Mutating a nanobody against a RimJ/RimL family N-acetyltransferase

The target is a RimJ/RimL family protein N-acetyltransferase from Micrococcaceae.

Target sequence: MELIDFSQPPTLTDDGLTLRKHRLEDVDAVYERCRDAASIAWTTIPREYTRDMAEEYVKGLLAGDGPTWSWALEADGTYAGTLDLRFSGVDNAEELELARADAERFGGVRPLPTGEVGFVTHPAFRGRGLMGRAVRLGLGEAFRRGLIERAVWKAKAGNVGSLKAARAAGFPPHIEAPAILSERGINNDGWVSVLTREQWETAQSEAG

Starting nanobody, numbered sequentially along its chain: EVQLVESGGGLVQAGGSLRLSCVASGITGPLKNMAWYRQPPGNERDWVATITNSGTKYADSVKGRFTVSRDNAKNTLYLQMNSLEPEDTATYYCWDQDYLIWGQGTLVTVSS

Modelled complex:
């Protein structure tokens, strides 16, 4: 069984799109995307975002504190966004230690191995289908390695851009989940979709 | 492994009542964020009611007629359905919002 260093997400490529580990050179682009009104409206990004916050964010991703693969998307060499895949319920000795703090919220019961996606597309790269391709690529790697039995996507209700990316990546139609998301002390209605390994395998068979 | 099993569905006349149960297994500690959904024949799955530590919420179509509750000593979520109408006919599903899993469903048929 392969041990996973979550601070070292695998580099993945597909036709001009690269998913790679973040680097300090990404700070300026992260800062730019986080000041965008749409990014703030649909994610947990603070409304008064500073460059120091962007730097702290990127440094945190490099440190790899949680059971998360965090990718910077590159489109033809330019930063295009961030994709996170947060693992829970994994059954690997090193991964289990990193995931145990997360497991405490389940009362010590280990759930099905799950990857929850989170992503933000840089505003200059929206509308090109890049994030849907990136999510498909990242989930494919996690499924092929046997790290997850299902993937989860959540978004604020109304975030059509996020929904389109999730659907393009193979997530089935979402359900409405009132009061599931918390932001700035306010519970928001959310959209949720779960992609099982069986569904992913069926999609691979039909595409191939 | 966490599993949810619904029961209590059946045939009932309009104006009647039913109580649905959803027993959770494979968890330790109390049930937390749970919900009921329903899928009318030939339709999509619709939200019915949610219970969290902060309280309860209901879809407008069931407010005042349905009550969601939980009994953590039994790891069981309940849906009390009163004043049932034919449009309440559906398969009712239990949803755990923390584990993001469904039960297998229990059919409720309300005849006029």
């Amino acid at each position: 069984m392969e041990l996973i260093d979550f601070s070292q997400p695998p580099t993945l490529t597909d036709d001009g799109l690269t998913l790679r580990k973040h680097r300090l050179e990404d700070v300026d682009a992260v800062y730019e995307r986080c000041r965008d009104a749409a990014s703030i409206a649909w994610t947990t990004i603070p409304r008064e975002y500073t460059r120091d916050m962007a730097e702290e964010y990127v440094k945190g991703l490099l440190a790899g504190d949680g059971p998360t693969w965090s990718w910077a998307l590159e489109a033809d060499g330019t930063y295009a966004g961030t994709l996170d895949l947060r693992f829970s319920g994994v059954d690997n000795a090193e991964e289990l230690e990193l995931a145990r703090a997360d497991a405490e919220r389940f009362g010590g019961v280990r759930p099905l191995p799950t990857g929850e996606v989170g992503f933000v597309t840089h505003p200059a790269f929206r509308g090109r289908g890049l994030m849907g391709r990136a999510v498909r690529l990242g989930l494919g790697e996690a499924f092929r390695r046997g790290l997850i039995e299902r993937a989860v996507w959540k978004a604020k209700a109304g975030n059509v851009g996020s929904l389109k990316a999730a659907r393009a990546a193979g997530f089935p139609p979402h359900i409405e989940a009132p009061a599931i998301l918390s932001e700035r002390g306010i519970n928001n209605d959310g959209w949720v979709s779960v992609l099982t390994r069986e569904q992913w395998e069926t999609a691979q068979s039909e595409a191939g | 492994e966490v599993q949810l099993v619904e029961s209590g569905g059946g045939l009932v006349q309009a104006g009647g009542s039913l109580r649905l149960s959803c027993v959770a297994s494979g968890i330790t500690g109390p049930l937390k964020n749970m919900a009921w959904y329903r899928q009318p024949p030939g339709n999509e799955r619709d939200w019915v009611a949610t219970i969290t530590n902060s309280g309860t919420k209901y879809a407008d179509s069931v407010k005042g007629r349905f009550t969601v509750s939980r009994d953590n000593a039994k790891n069981t979520l309940y849906l009390q359905m009163n004043s049932l109408e034919p449009e309440d006919t559906a398969t009712y599903y239990c949803w755990d919002q923390d584990y993001l899993i469904w039960g297998q469903g229990t059919l409720v048929t309300v005849s006029s």

All structures and binding outcomes described here come from computation, and none has been measured in an experiment.

What happens when the starting binder, the first parent, receives p.Gly26Phe in CDR1 with p.Asp98Asn and p.Ile101Pro in CDR3?

Result: Predicted binding is reduced, and the parent stays. Phe26 finds no stable partner, while Asn98 gains a backbone hydrogen bond to target Arg150. The binder shifts, adding hydrogen bonds to the target backbone at Pro178 and Ile180, but its Leu100 loses contact with target Val152. No single mutation can be blamed.

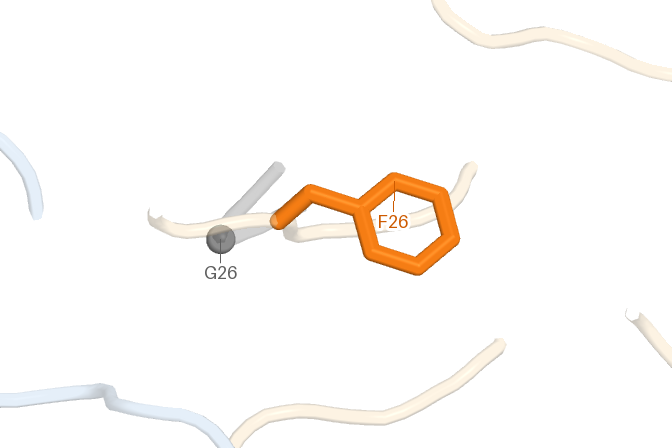
The p.Gly26Phe site, with the old binder overlaid on the new pose, old side chains gray, new ones orange and no target residue (otherwise blue) near enough to draw. Here and below, any dashes link polar atoms that lie close in one sampled model; a bond that most other predictions lack is treated as absent in the text.

What does p.Leu100Tyr do in CDR3?

Result: Predicted binding is improved, making this mutant the parent. Like leucine, tyrosine lies against target Val152, Lys154, Val192 and Val194. It loses a backbone hydrogen bond to target Arg150 but forms a hydrogen bond with Lys154. A ring with a polar tip plausibly suits this patch of valines bordered by lysine.

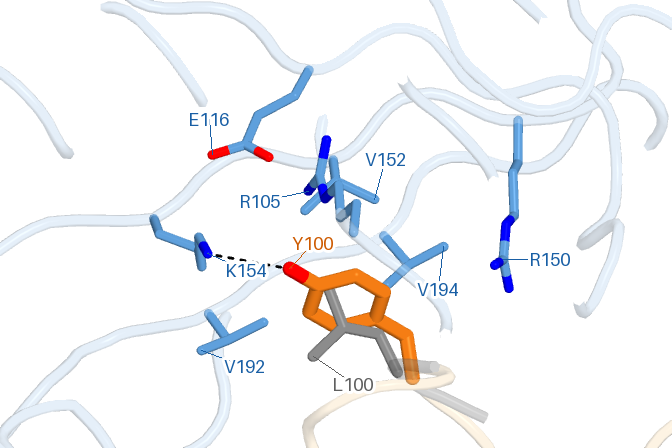
The p.Leu100Tyr mutation beside target Val152, Lys154, Val192 and Val194.

How does p.Tyr100Ile compare at the same position?

Result: Predicted binding is greatly reduced, so Tyr100 stays. Isoleucine recovers the backbone bond to target Arg150 but loses the Lys154 hydrogen bond and the Val194 contact. Binder Thr28 also loses its bond to target Gly107. Shape appears to matter beyond hydrophobicity, since isoleucine branches closer to the backbone than either predecessor.

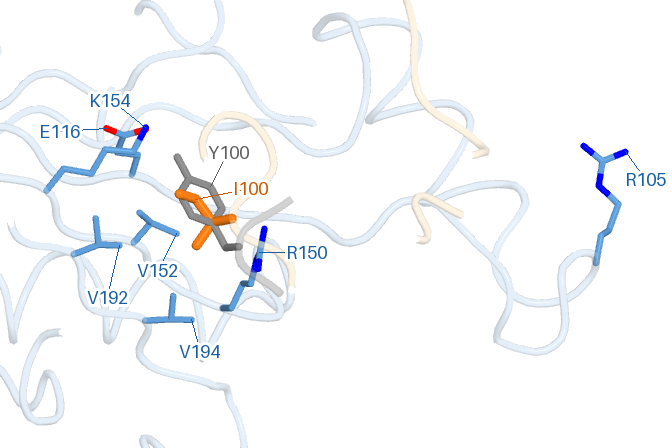
The p.Tyr100Ile mutation beside target Arg150, Lys154 and Val194.

What follows from p.Ile27Met and p.Thr28Leu in CDR1, together with p.Tyr100Arg?

Result: There is a large reduction in predicted binding, and the parent is kept. The mutant cannot be placed reliably on the target. Arginine may be unwelcome near the positive charges of target Arg150 and Lys154, but the mutations also replace binder Thr28, which contacts target Gly107 and Val109 in the parent.

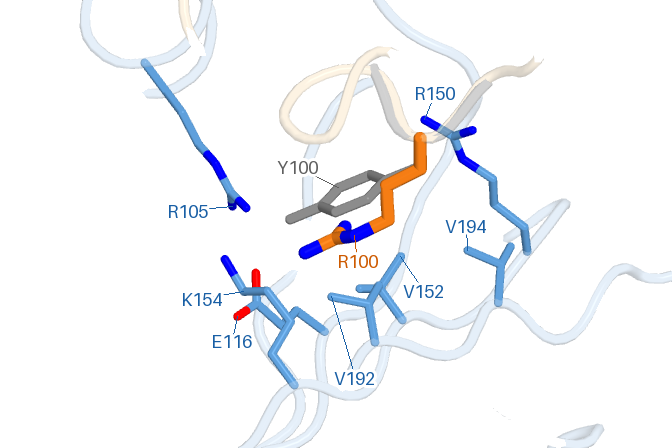
The p.Tyr100Arg mutation overlaid on the parent's pose, near target Arg150 and Lys154.

How does a mutant with p.Gly26Arg, p.Trp95Tyr and p.Tyr100Leu fare?

Result: Its predicted binding is reduced, and it is set aside. In a shifted pose, Arg26 rests against target Val109, and Tyr95 in CDR3 keeps tryptophan's contact with target Ile175. Leu100 regains the backbone bond to target Arg150 but loses Lys154. Undoing the earlier tyrosine gain probably contributes.

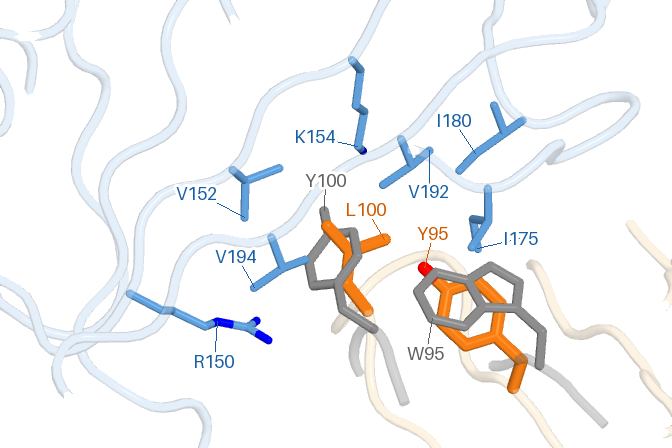
The p.Tyr100Leu and p.Trp95Tyr mutations with target Val152, Lys154 and Ile175.

What comes of p.Ser54Gly and p.Lys57Arg in CDR2, combined with p.Asp98Asn?

Result: Predicted binding is improved, and all three carry forward. Arg57 preserves lysine's salt bridge to target Asp189, while Gly54 and Asn98 only graze the target. Binder Thr50, Trp95 and Tyr100 gain packing against target Ala179, Ile180 and Arg150, respectively. This may outweigh the lost bond between binder Thr28 and target Gly107, though the responsible mutation is unclear.

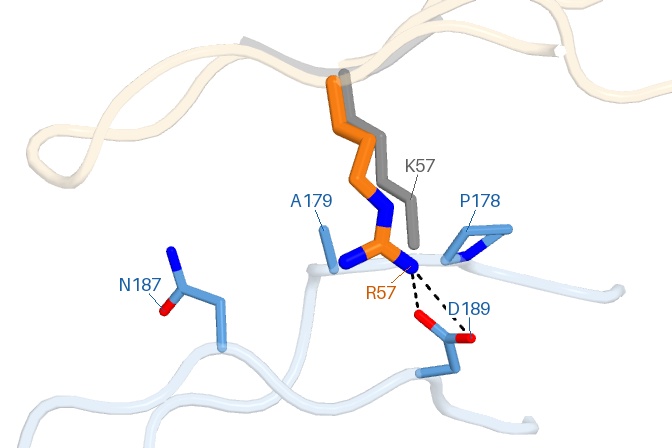
The p.Lys57Arg mutation with target Ala179, Asn187 and Asp189.

What is the effect of p.Arg57His, p.Trp95Phe and p.Tyr99Val?

Result: Predicted binding is sharply reduced, leaving the parent in place. No dependable complex emerges. Histidine is shorter than arginine and mostly neutral, so it probably cannot keep the salt bridge to target Asp189. Phenylalanine may be too small to span target Ile175, Ile180 and Val192 as Trp95 does.

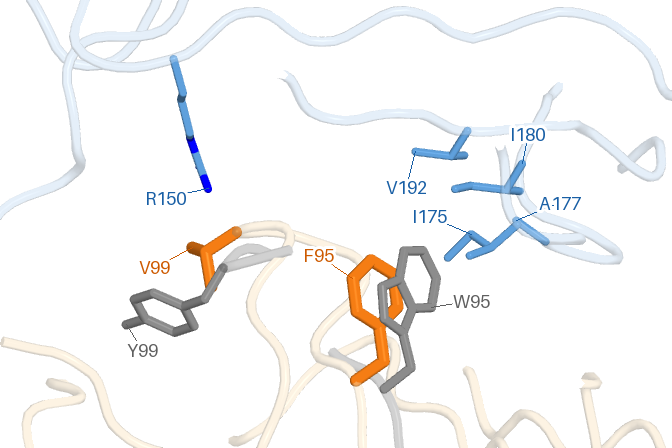
The p.Trp95Phe and p.Tyr99Val mutations with target Arg150, Ile175 and Ile180.

What happens with p.Arg57Lys plus the CDR3 mutations p.Gln97Tyr and p.Tyr100Ala?

Result: Predicted binding is greatly improved, and this mutant becomes the parent. Where glutamine meets only target Ile180, Tyr97 lies against Lys154, Ile180, Leu181 and Val192 and makes a backbone hydrogen bond to Lys154. Ala100 keeps target Val152 and bonds to Arg150 through its backbone, while Lys57 lacks the salt bridge. The pose shifts, bringing binder Asn33 and Thr52 onto target Ile180. A plausible reading is that shrinking position 100 lets the ring at 97 settle onto the hydrophobic surface.

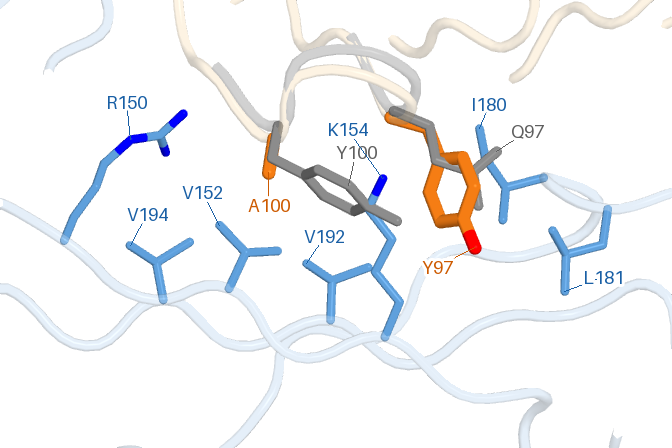
The p.Tyr100Ala and p.Gln97Tyr mutations near target Lys154, Ile180 and Val192, with the old binder overlaid on the new pose.

How does this parent respond to p.Thr50Arg and p.Gly54Asn in CDR2, with p.Ala100Leu?

Result: Predicted binding is strongly reduced, and none is retained. The mutant has no trustworthy placement. In the parent, Thr50 bonds to the backbone of target Pro178 and fits against Ala179 and Ile180, while Ala100 touches target Val152. Larger side chains could crowd either site.

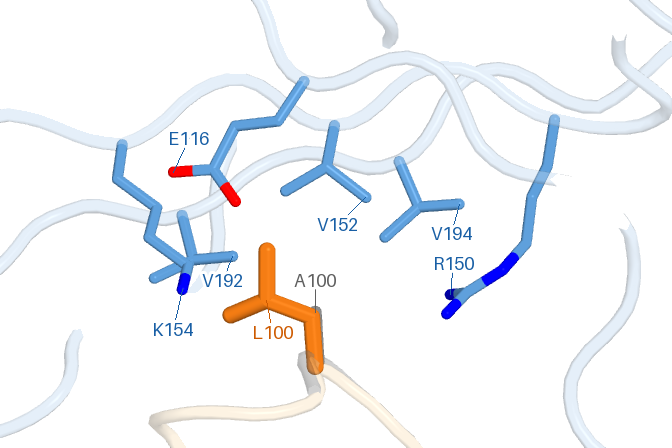
The p.Ala100Leu mutation overlaid on the parent's pose, near target Val152 and Val192.

What about p.Asn33Phe in CDR1, with p.Thr50Tyr and p.Tyr97Phe?

Result: The mutant is dropped, its predicted binding greatly reduced. All three rings land on a different patch, made of target Tyr49, Met53, Glu56 and Tyr57. Replacing the small polar residues that bond to the backbone of target Pro178 and Ile180 may disfavor the original site.

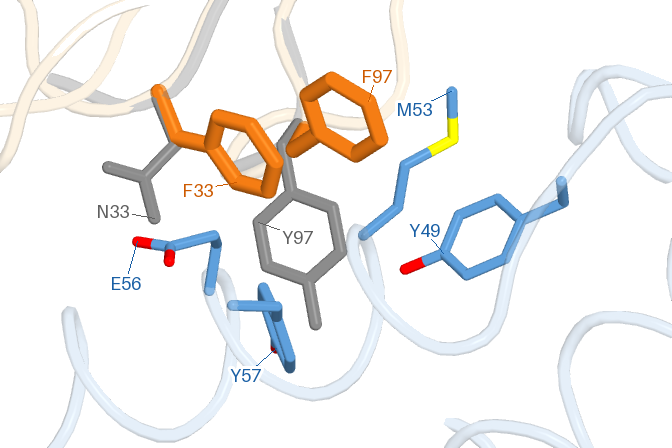
The p.Tyr97Phe and p.Asn33Phe mutations near target Tyr49, Met53 and Tyr57, with the old binder overlaid on the new pose.

What does p.Tyr99Leu do alone in CDR3?

Result: Predicted binding is essentially unchanged, and the parent keeps Tyr99. Both residues hydrogen bond to target Arg150 through their backbone, which probably explains why swapping the side chain matters so little.

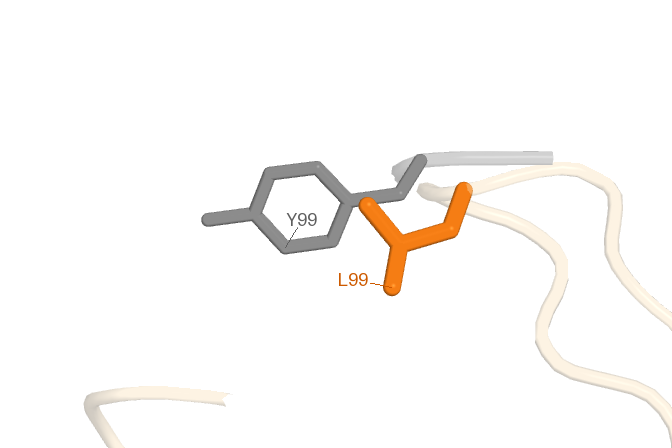
The p.Tyr99Leu mutation, with no target residue near enough to draw.

And what does p.Ala100Leu do alone?

Result: This single mutation greatly reduces predicted binding, so Ala100 stays. Alanine fits against target Val152, whereas the leucine mutant yields no reliable complex. Leucine does fit here in the starting binder, which suggests that the pose adopted with Tyr97 leaves too little room for it.

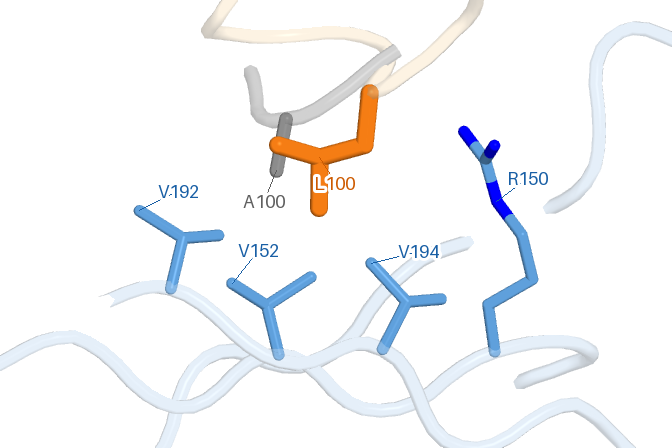
The p.Ala100Leu mutation with target Arg150, Val152, Val192 and Val194.

How do p.Asn33Leu and p.Met34Val in CDR1 combine with p.Gly54Asp?

Result: Predicted binding is about the same, and the parent remains. Leu33 still touches target Ile180 but cannot supply asparagine's hydrogen bond, and position 34 stays peripheral. Unlike glycine, Asp54 presses against target Ser182 and Glu183 and bonds to the backbone of Arg184 and Gly185. Gain and loss may cancel.

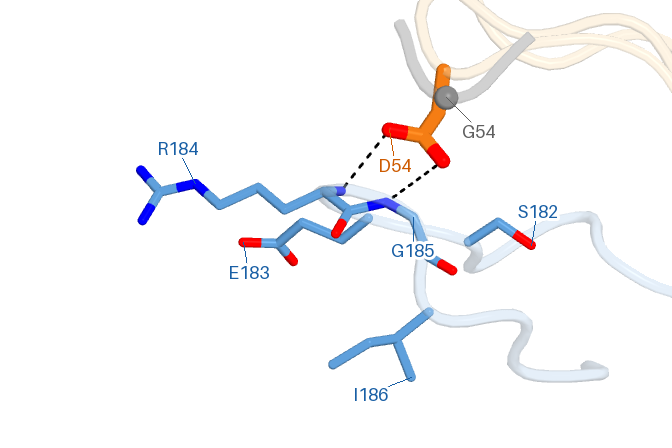
The p.Gly54Asp mutation with target Ser182, Glu183, Arg184 and Gly185.

What follows from p.Ala35Ser in CDR1, with p.Lys57Arg and p.Tyr97Phe?

Result: Predicted binding is reduced, so these are left behind. The contacts do not explain why: Phe97 keeps tyrosine's partners, Arg57 still meets target Ala179, and Ser35, like alanine, only brushes target Ile180.

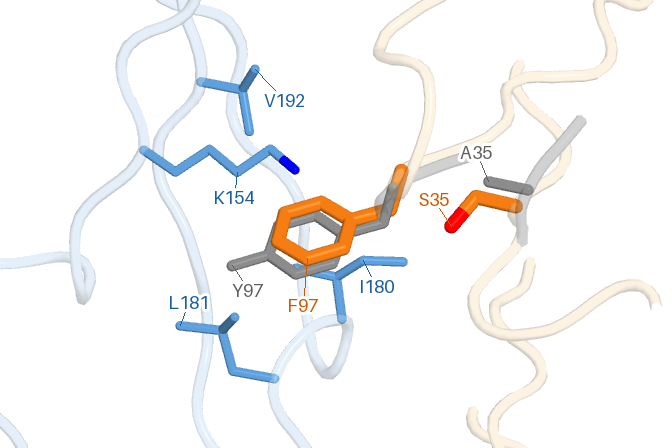
The p.Tyr97Phe and p.Ala35Ser mutations with target Lys154, Ile180 and Leu181.

What happens with p.Thr50Phe, p.Tyr97Trp and p.Ala100Tyr?

Result: A large reduction in predicted binding keeps the parent in place. The mutant finds no convincing pose. Each mutation enlarges a residue already touching the target, so crowding is likely, and Phe50 also lacks a hydroxyl to offer the backbone of target Pro178.

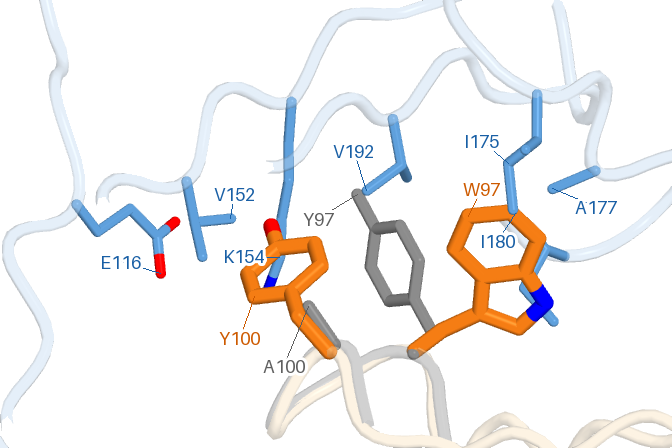
The p.Tyr97Trp and p.Ala100Tyr mutations overlaid on the parent's pose, near target Val152, Lys154 and Ile180.

How does the binder fare with p.Asn33Arg, p.Trp95Asp and p.Tyr97Leu?

Result: Predicted binding is severely reduced, and the mutant is discarded. Its position on the target is uncertain. Aspartate puts a charge where Trp95 covers the nonpolar target residues Ile175, Ala177, Ile180 and Val192. That is probably costly, although losing the Tyr97 ring and replacing Asn33 could also contribute.

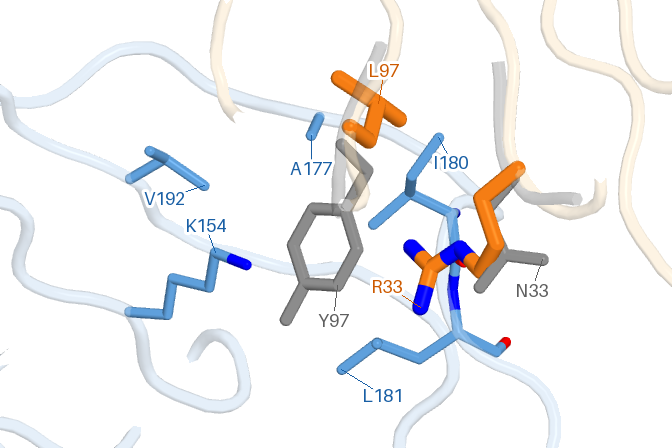
The p.Tyr97Leu and p.Asn33Arg mutations overlaid on the parent's pose, near target Lys154, Ile180 and Leu181.

What is the effect of p.Tyr97Ala, p.Asn98Asp and p.Ala100Leu?

Result: Predicted binding is greatly reduced, and the parent stands. Ala97 retains only target Ile180, and positions 97 and 98 both lose their backbone bonds to target Lys154. In the shifted pose, Leu100 fits against target Arg150, Val152 and Val194, and binder Lys57 regains its salt bridge, but Asn33 leaves target Ile180. Leucine seems to have room once the ring is gone, without making up for it.

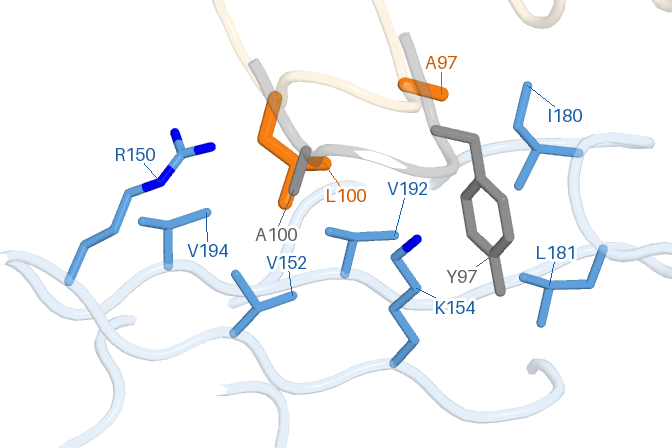
The p.Ala100Leu and p.Tyr97Ala mutations with target Val152, Lys154 and Ile180.

What comes of p.Thr50Val and p.Thr52Gly in CDR2, with p.Ile101Leu?

Result: Predicted binding is much reduced, and none carries forward. No reliable pose is found. Valine resembles Thr50 in shape but lacks its hydroxyl for bonding to target Pro178, and glycine removes the Thr52 side chain from target Ile180. Leucine may also disturb the fit of binder position 101 against target Pro111. These effects cannot be separated.

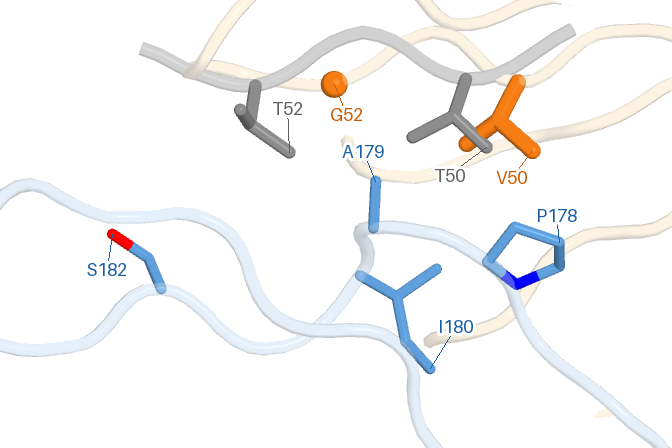
The p.Thr50Val and p.Thr52Gly mutations with target Pro178, Ala179 and Ile180.

Which design is best overall?

It is the one carrying p.Ser54Gly, p.Gln97Tyr, p.Asp98Asn and p.Leu100Ala relative to the start. Its predicted binding is greatly improved, and its interface is modelled with confidence.

Final sequence: EVQLVESGGGLVQAGGSLRLSCVASGITGPLKNMAWYRQPPGNERDWVATITNGGTKYADSVKGRFTVSRDNAKNTLYLQMNSLEPEDTATYYCWDYNYAIWGQGTLVTVSS

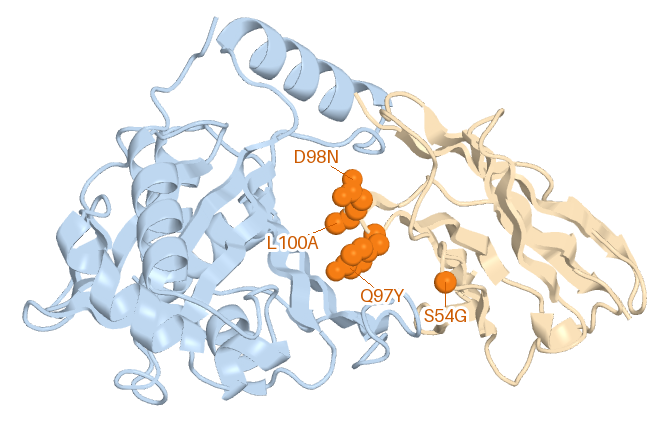
The final complex, with the target pale blue, the binder pale orange and side chains that differ from the start as orange spheres.

What does this target want from a binder?

The predictions favor an aromatic CDR3 core, with Trp95 over target Ile175 and Ala177, Tyr97 against target Lys154 and Leu181, and both sharing Ile180 and Val192. The binder backbone from 97 to 100 bonds to target Lys154 and Arg150, and position 99 accepts leucine as well as tyrosine. Alongside Tyr97, a small alanine is favored at 100.

For the target loop from Pro178 to Ile180, the predictions favor compact polar binder residues: Thr50 and Asn33 bond to its backbone, and Thr52 adds packing. Framework Tyr37, Trp47 and Trp102 support the interface at target Glu176, Pro178 and Ile175, while the salt bridge to target Asp189 appears dispensable.

The clearest thing to avoid is leucine at 100 together with Tyr97. On the less direct evidence of combined mutations, the predictions also disfavor replacing Trp95 or Tyr97, enlarging Thr50, or removing its hydroxyl.